Client: A strand tyrosine, with several binder side chains gathered around it, marks this site on a bacterial CYTH domain-containing protein.

The target is: MSLEIERKFLVRNDDWRREADGGTTILQGYICTSDGRAVRVRQAGERGTICIKISPDETRAGVSVREEYQYEIPPEDCRSLLQSACRGRIIRKVRYRVPRGDLVWEIDVFAGDNAGLVIAEVELDAADREIELPDWVGKEVTSDPRYLNVNLAVRPYRDW

The starting 64-residue minibinder is: QDLLEVFKKLIKILARQKSEEAYEFAKKFYEFFAEEVDDDDEYEEVKEAIKEFEEEFEEYMKRR

Predicted structure:
């Protein structure tokens, strides 16, 4: 079990790419969701995982906090679940990482029905952690539920 | 797709890992699924699937 504490932002421009890694293709699907909790399967490159997010997403003091459990599974099982267990609730994106001090920004460039959307996330070690925002960071959307991946899987960006 | 069938598939995947970590994860998933089930027959099928996993895991540990 671990706590996920994060903030989410839109980006102003593509300057983040100068410091980004080569990116990892992510295909993830939602097996079931209930009252802010979810069971998710994700293939990230050659790695497959199942994730259970148990506590509700709680946005307080500008951060998102959730309890989660993860377990790595063989990628072939992961692909089977993505094909048969998610009922089309699928997210496709490329995740890039940009290190800044002791923090790592994750920039998700969405594809498919969510194409055009770019979200920058930073995971924090404490809810009250102060951070210096890179110049390419735009509007904060941490508390806007439309940008949650589980919600984008059901009502994609293209339908906003 | 029937949630019970998806649960059974997940349990089989985890059982094939033959590890204590997979067993503990399956128990966490069972706790989540139990909160979503209000049919006693479905609940008992889930309990049976976990029990079968426990028996297979104990057999594996004896051969370790």
């Amino acid at each position: 079990m671990s706590l996920e504490i994060e903030r989410k932002f839109l980006v102003r421009n593509d300057d983040w790419r100068r410091e980004a890694d080569g990116g990892t293709t992510i295909l993830q699907g939602y097996i079931c969701t209930s009252d802010g909790r979810a069971v998710r399967v994700r293939q990230a490159g050659e790695r497959g995982t199942i994730c259970i997010k148990i506590s509700p997403d709680e946005t307080r003091a500008g951060v998102s906090v959730r309890e989660e459990y993860q377990y790595e599974i063989p990628p072939e099982d992961c692909r089977s679940l993505l094909q048969s267990a998610c009922r089309g609730r699928i997210i496709r994106k490329v995740r890039y990482r940009v290190p800044r001090g002791d923090l790592v920004w994750e920039i998700d460039v969405f594809a498919g029905d969510n194409a055009g959307l770019v979200i920058a996330e930073v995971e924090l070690d404490a809810a009250d952690r102060e951070i210096e925002l890179p110049d390419w960071v735009g509007k904060e959307v941490t508390s806007d539920p439309r940008y949650l991946n589980v919600n984008l899987a059901v009502r994609p960006y293209r339908d906003w | 797709q029937d949630l019970l069938e998806v649960f059974k598939k997940l349990i089989k995947i985890l059982a094939r890992q033959k590890s204590e970590e997979a067993y503990e994860f399956a128990k966490k998933f069972y706790e989540f699924f139990a909160e979503e089930v209000d049919d006693d027959d479905e609940y008992e099928e889930v309990k049976e699937a976990i029990k079968e996993f426990e028996e297979e895991f104990e057999e594996y540990m004896k051969r370790r």

How do they meet?

Consultant: That tyrosine is the target's Y71. Binder helices 1 and 2 cover it and a hydrophobic patch including target I31, V39, I50, I52 and L81, with salt bridges to target D77 and R37. All structures and outcomes here are computed predictions, with no measurement behind them.

Client: What do L10M, R16Y and F25R do to binding?

Consultant: They are predicted to weaken it greatly, so the starting design remains the incumbent. Binder L10 and F25 originally lie on the patch, while R16 pairs with target D77. The variant has no reliable placement. Burying a charge or losing the salt bridge could hurt, but neither is isolated.

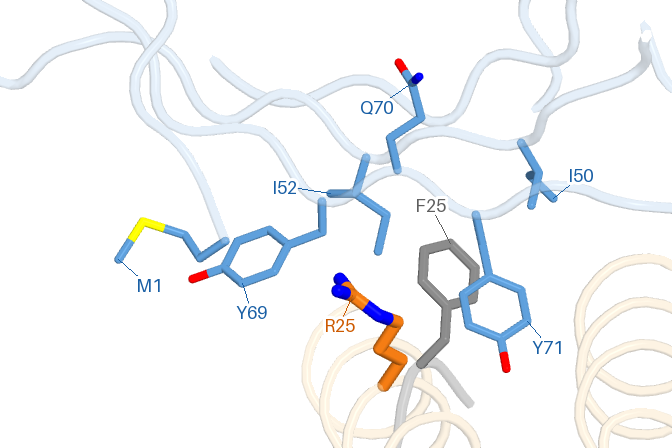
F25R beside target I50, I52, Y69 and Y71, with the old side chain gray, the new one orange and target residues blue. Throughout, dashed lines are the polar contacts of just the one model drawn; only those that persist from model to model count as bonds in the text.

Client: Do Q1M, K9M and F25M make this a weaker binder?

Consultant: No, a stronger one by prediction, and it becomes the incumbent. Binder residue 1 moves from target R87 to S84 and A85. M9 gives up hydrogen bonds to target S80 and S84 but rests against S80 and L81. M25 keeps the phenylalanine's partners and adds target C51. Flexible nonpolar chains may fit better, though the substitutions share the credit.

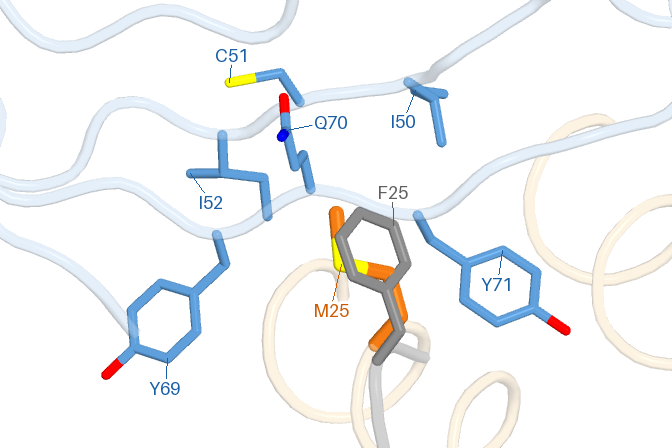
F25M among target I50, C51, I52, Y69 and Y71.

Client: How would you describe the impact of K28R, F32I and K51E?

Consultant: Negative, the predictions suggest, so the incumbent stays. Binder R28 still meets target Y69, residue 32 trades target C32 and V39 for I52, and residue 51, on helix 3, has no lasting contact. Binder M25 also loses target Q70. No single cause stands out.

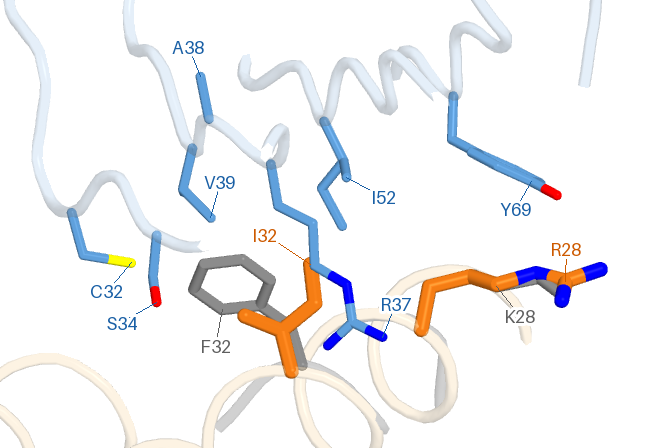
F32I and K28R with target C32, R37, V39, I52 and Y69.

Client: Does the R16K, S19Q, E21R variant represent an improvement?

Consultant: No; predicted binding is neither better nor worse, and it is set aside. Binder K16 keeps the salt bridge to target D77, while Q19 in the loop still hydrogen-bonds to target Y71 and R21 still leans on it. Preserving those interactions probably explains the tie.

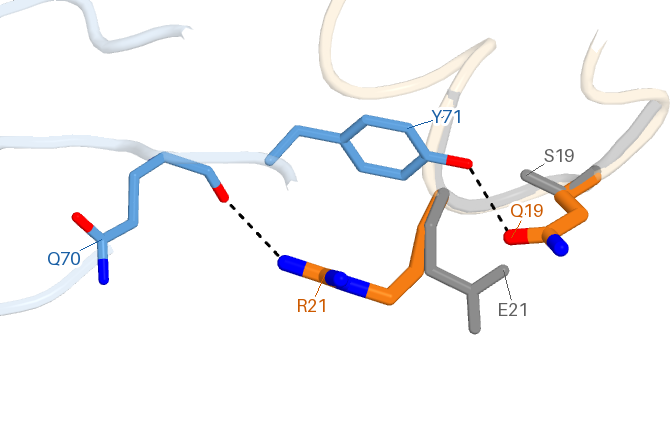
E21R and S19Q beside target Q70 and Y71.

Client: Should L10M and F29L go into the affinity-maturation round?

Consultant: Yes; they seem to boost modelled binding greatly, giving a new incumbent. On helix 1, L10 has been touching only target L81, whereas M10 also reaches I31, V39 and I50. On helix 2, the smaller L29 keeps target V39 and I52 but releases I50. The pair may share the hydrophobic patch more comfortably.

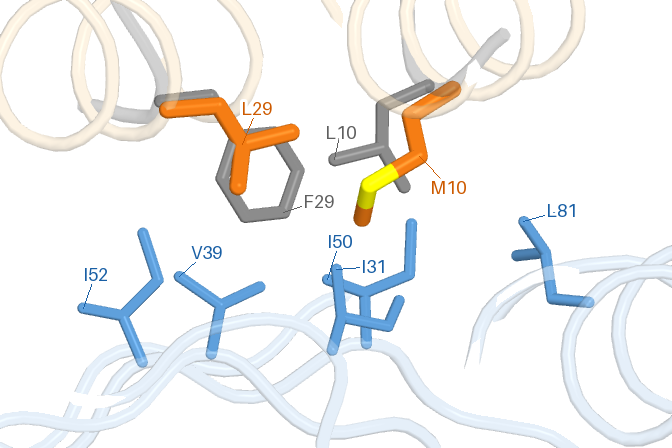
L10M and F29L against target I31, V39, I50, I52 and L81.

Client: I wonder whether F32V with E36M makes a weaker binder.

Consultant: Not weaker, just about equivalent in prediction, so neither is kept. Binder V32 retains only target R37 and V39 from the ring's broad footprint. M36 exchanges a hydrogen bond to target S34 and a salt bridge to R37 for packing along C32 to S34. Binder F33 gains target C32 and V39, perhaps compensating.

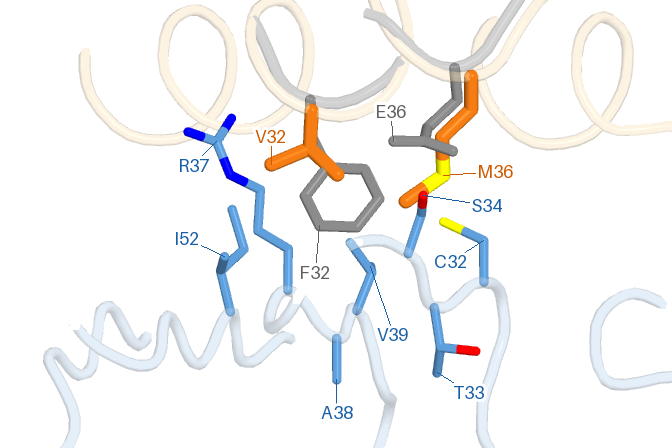
F32V and E36M near target C32, S34, R37 and V39.

Client: What do F32I and E36V do to binding?

Consultant: They strengthen predicted binding, and this variant takes over. Binder I32 sits against target R37, V39 and I52, while V36 loses the glutamate's polar bonds and only grazes the target. Binder L29 gains target I50, and F33 gains target C32, although binder E35 now nears the like-charged target D35. F32I also appears in an earlier losing variant, so its value seems to depend on context.

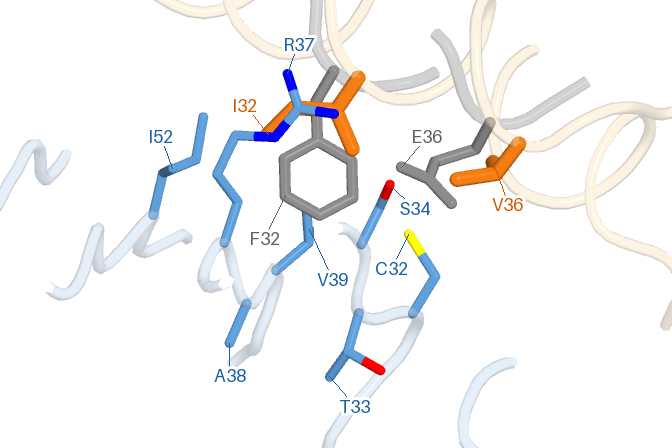
F32I and E36V with target C32, S34, R37, V39 and I52.

Client: Do L3E, R16Q and V36L make it a weaker binder?

Consultant: Yes, weaker as modelled, and they are dropped. Binder E3 brushes target R87 instead of I31 and C32, and L36 settles on target C32. Q16 loses the salt bridge to target D77, a plausible cost, though some hydrophobic packing also disappears elsewhere.

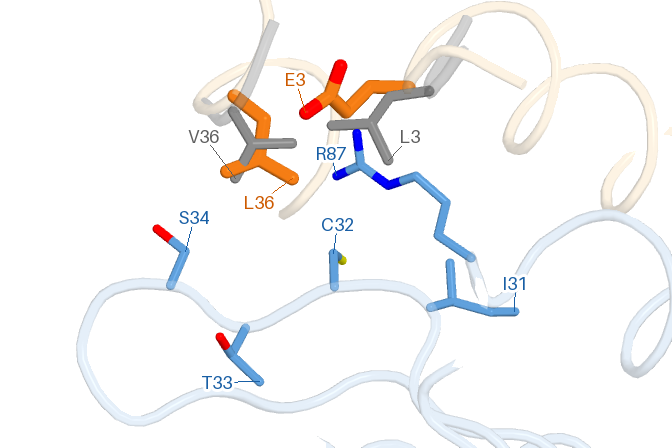
V36L and L3E near target I31, C32, S34 and R87.

Client: How would you describe the impact of E35L and R64Q?

Consultant: Strongly negative, by prediction; the incumbent stands. Binder E35 normally pairs with target R37, while the terminal R64 has no stable contact. The variant cannot be placed with confidence, so its contacts offer no explanation.

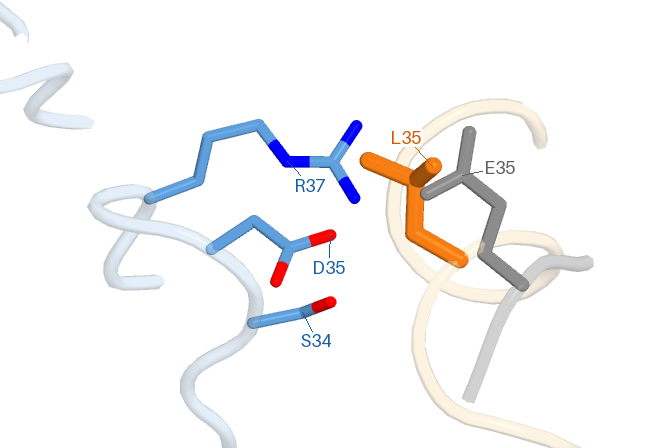
E35L, laid onto the earlier design's pose, near target S34, D35 and R37.

Client: Is the K28L, E31V variant an improvement?

Consultant: No; computed binding is about level, so it is not adopted. Binder L28 adds target I52 to its Y69 contact, but binder L29 loses target I50, possibly cancelling the gain. Residue 31 only skims target R37 either way.

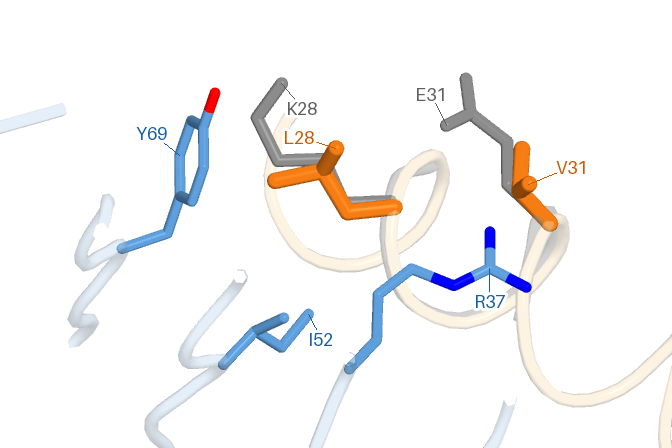
K28L and E31V with target R37, I52 and Y69.

Client: Should K28L with E35L go into affinity maturation?

Consultant: Optional; predicted binding seems unaffected, and the incumbent stays. Binder L28 again adds target I52, while L35 sheds both the salt bridge to target R37 and the repulsion from D35. That bridge appears dispensable in this combination.

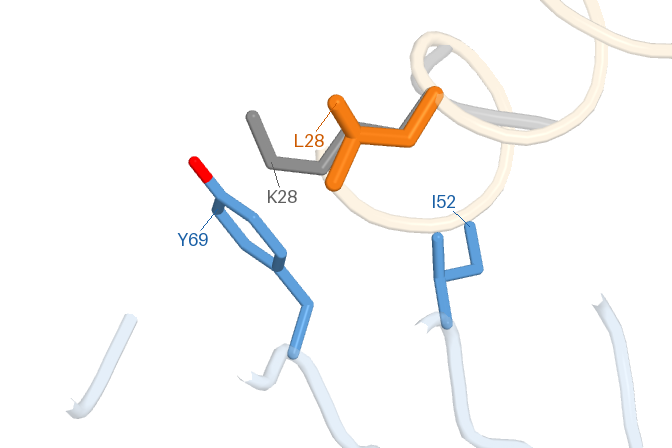
K28L beside target I52 and Y69.

Client: Might you tell me whether D2N and L3D weaken the binder?

Consultant: Not weaker, just equivalent as computed, and neither carries forward. Binder residue 2 begins to brush target R87, and D3 swaps faint contact with target I31 and C32 for a salt bridge to R87. Such peripheral pairs may gain little because water competes for the charges.

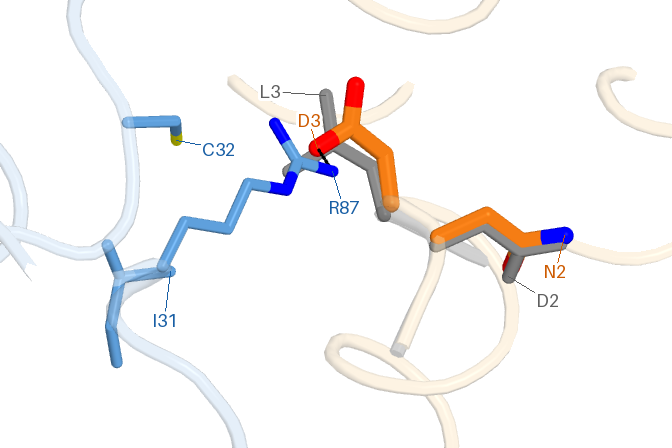
L3D and D2N near target I31, C32 and R87.

Client: What do E21P and E35L do to binding?

Consultant: They sharply weaken it in the prediction and are discarded. Binder P21 still touches target Y71, and L35 meets target R37 without a charge pair. Binder M25 and L29 both lose target I50, and F33 loses target I31, suggesting that helix 2 sits less snugly.

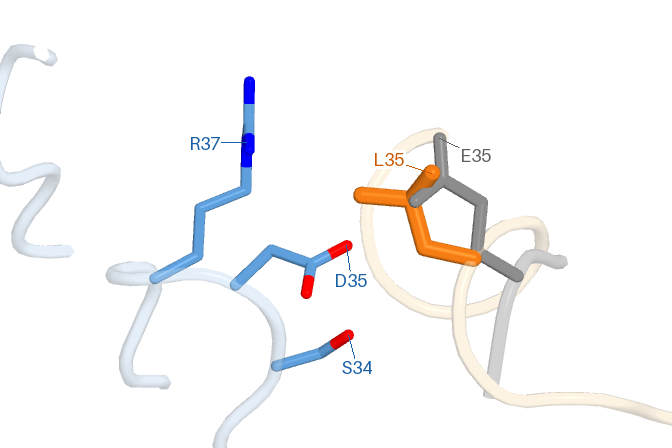
E35L beside target S34, D35 and R37.

Client: Does E21P with K28L make a weaker binder?

Consultant: No, expected binding is essentially unchanged, as is the incumbent. Binder P21 keeps target Y71, L28 adds target I52, and L29 loses target I50. E21P and E35L are thus each tolerated beside K28L. Either L28 compensates, or they are harmful mainly together.

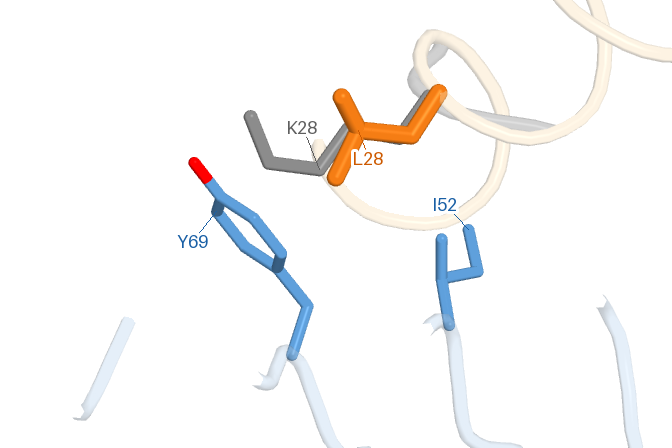
K28L with target I52 and Y69.

Client: How would you describe the impact of V6I and A26G?

Consultant: Negligible, going by the predictions, so both are left out. Binder I6 meets target I31 and A85 just as valine does, so the extra carbon apparently adds little. Binder residue 26 has no persistent target contact in either form.

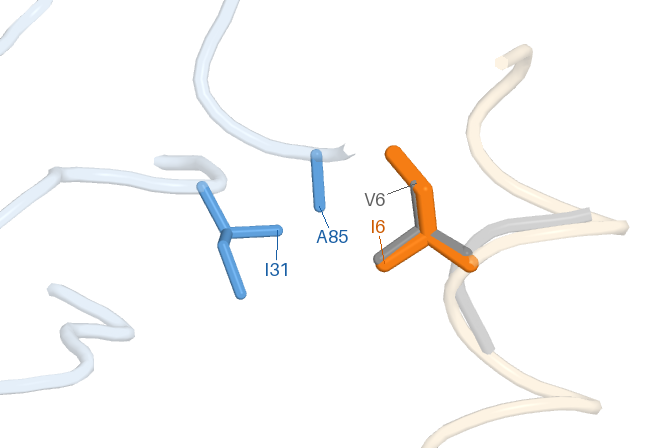
V6I against target I31 and A85.

Client: Does the L14M, E35I variant improve binding?

Consultant: No, it is a large predicted regression, and the incumbent holds. Binder M14 keeps target Y71 but loses I50, and I35 touches target R37 without the salt bridge. Helix 2 also loses contacts with target I31, I50 and Q70. Looser central packing may be responsible, through either substitution.

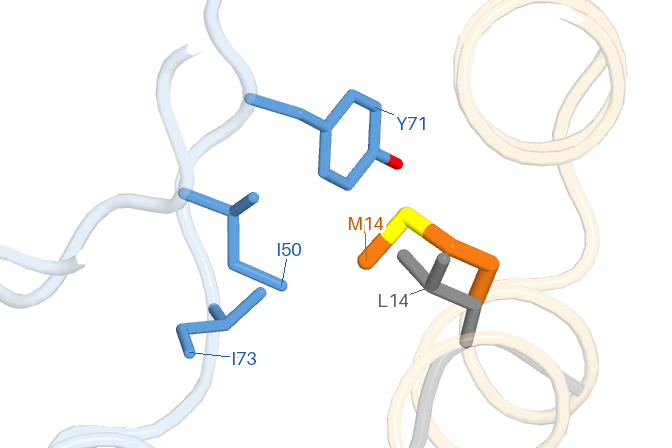
L14M among target I50, Y71 and I73.

Client: Should L14V and R16S go into affinity maturation?

Consultant: No; they seem to undermine modelled binding severely, and no dependable bound arrangement emerges. In the incumbent, L14 spans target I50 and Y71, and R16 pairs with target D77. Shorter side chains plausibly fall short of both.

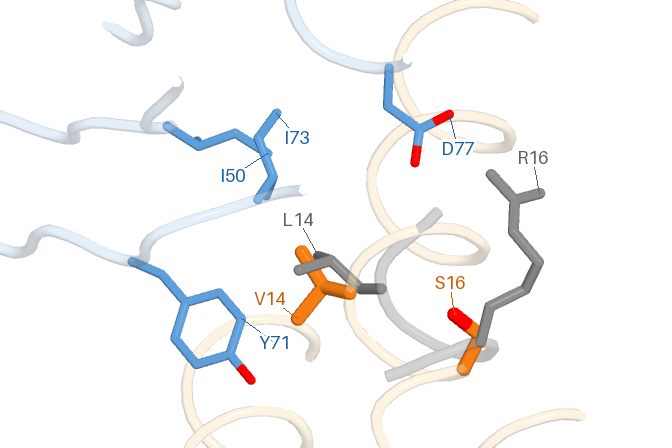
L14V and R16S with target I50, Y71, I73 and D77.

Client: Which design comes out best?

Consultant: The one carrying Q1M, K9M, L10M, F25M, F29L, F32I and E36V. It is predicted to bind far better than the start, with a confidently modelled interface.

Its sequence is: MDLLEVFKMMIKILARQKSEEAYEMAKKLYEIFAEVVDDDDEYEEVKEAIKEFEEEFEEYMKRR

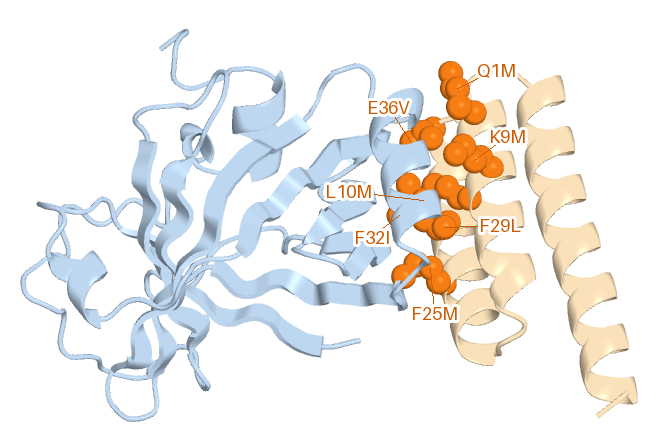
The final complex, target pale blue and binder pale orange, with side chains that differ from the start as orange spheres.

Client: What does this target want from a binder?

Consultant: The predictions favor methionine and aliphatic side chains over its hydrophobic patch. Binder M9, M10 and I13 cover target L81, while M25, L29 and I32 replace aromatic rings around target I52, and F33 covers target I31 and C32. The gains come in combinations, so no substitution earns sole credit. Around target Y71, the favored arrangement has leucine at binder position 14 and a hydrogen-bonding group at 19. Target D77 is best matched by arginine or lysine at 16.

Every variant that removes that positive charge or replaces L14 fares worse in prediction, as does the one with arginine at 25, though always alongside other substitutions. Replacing binder E35 is risky, tolerated only with K28L. Extra contacts at binder positions 3 and 28 bring no clear predicted gain, so preserving the central packing looks more valuable than extending the rim.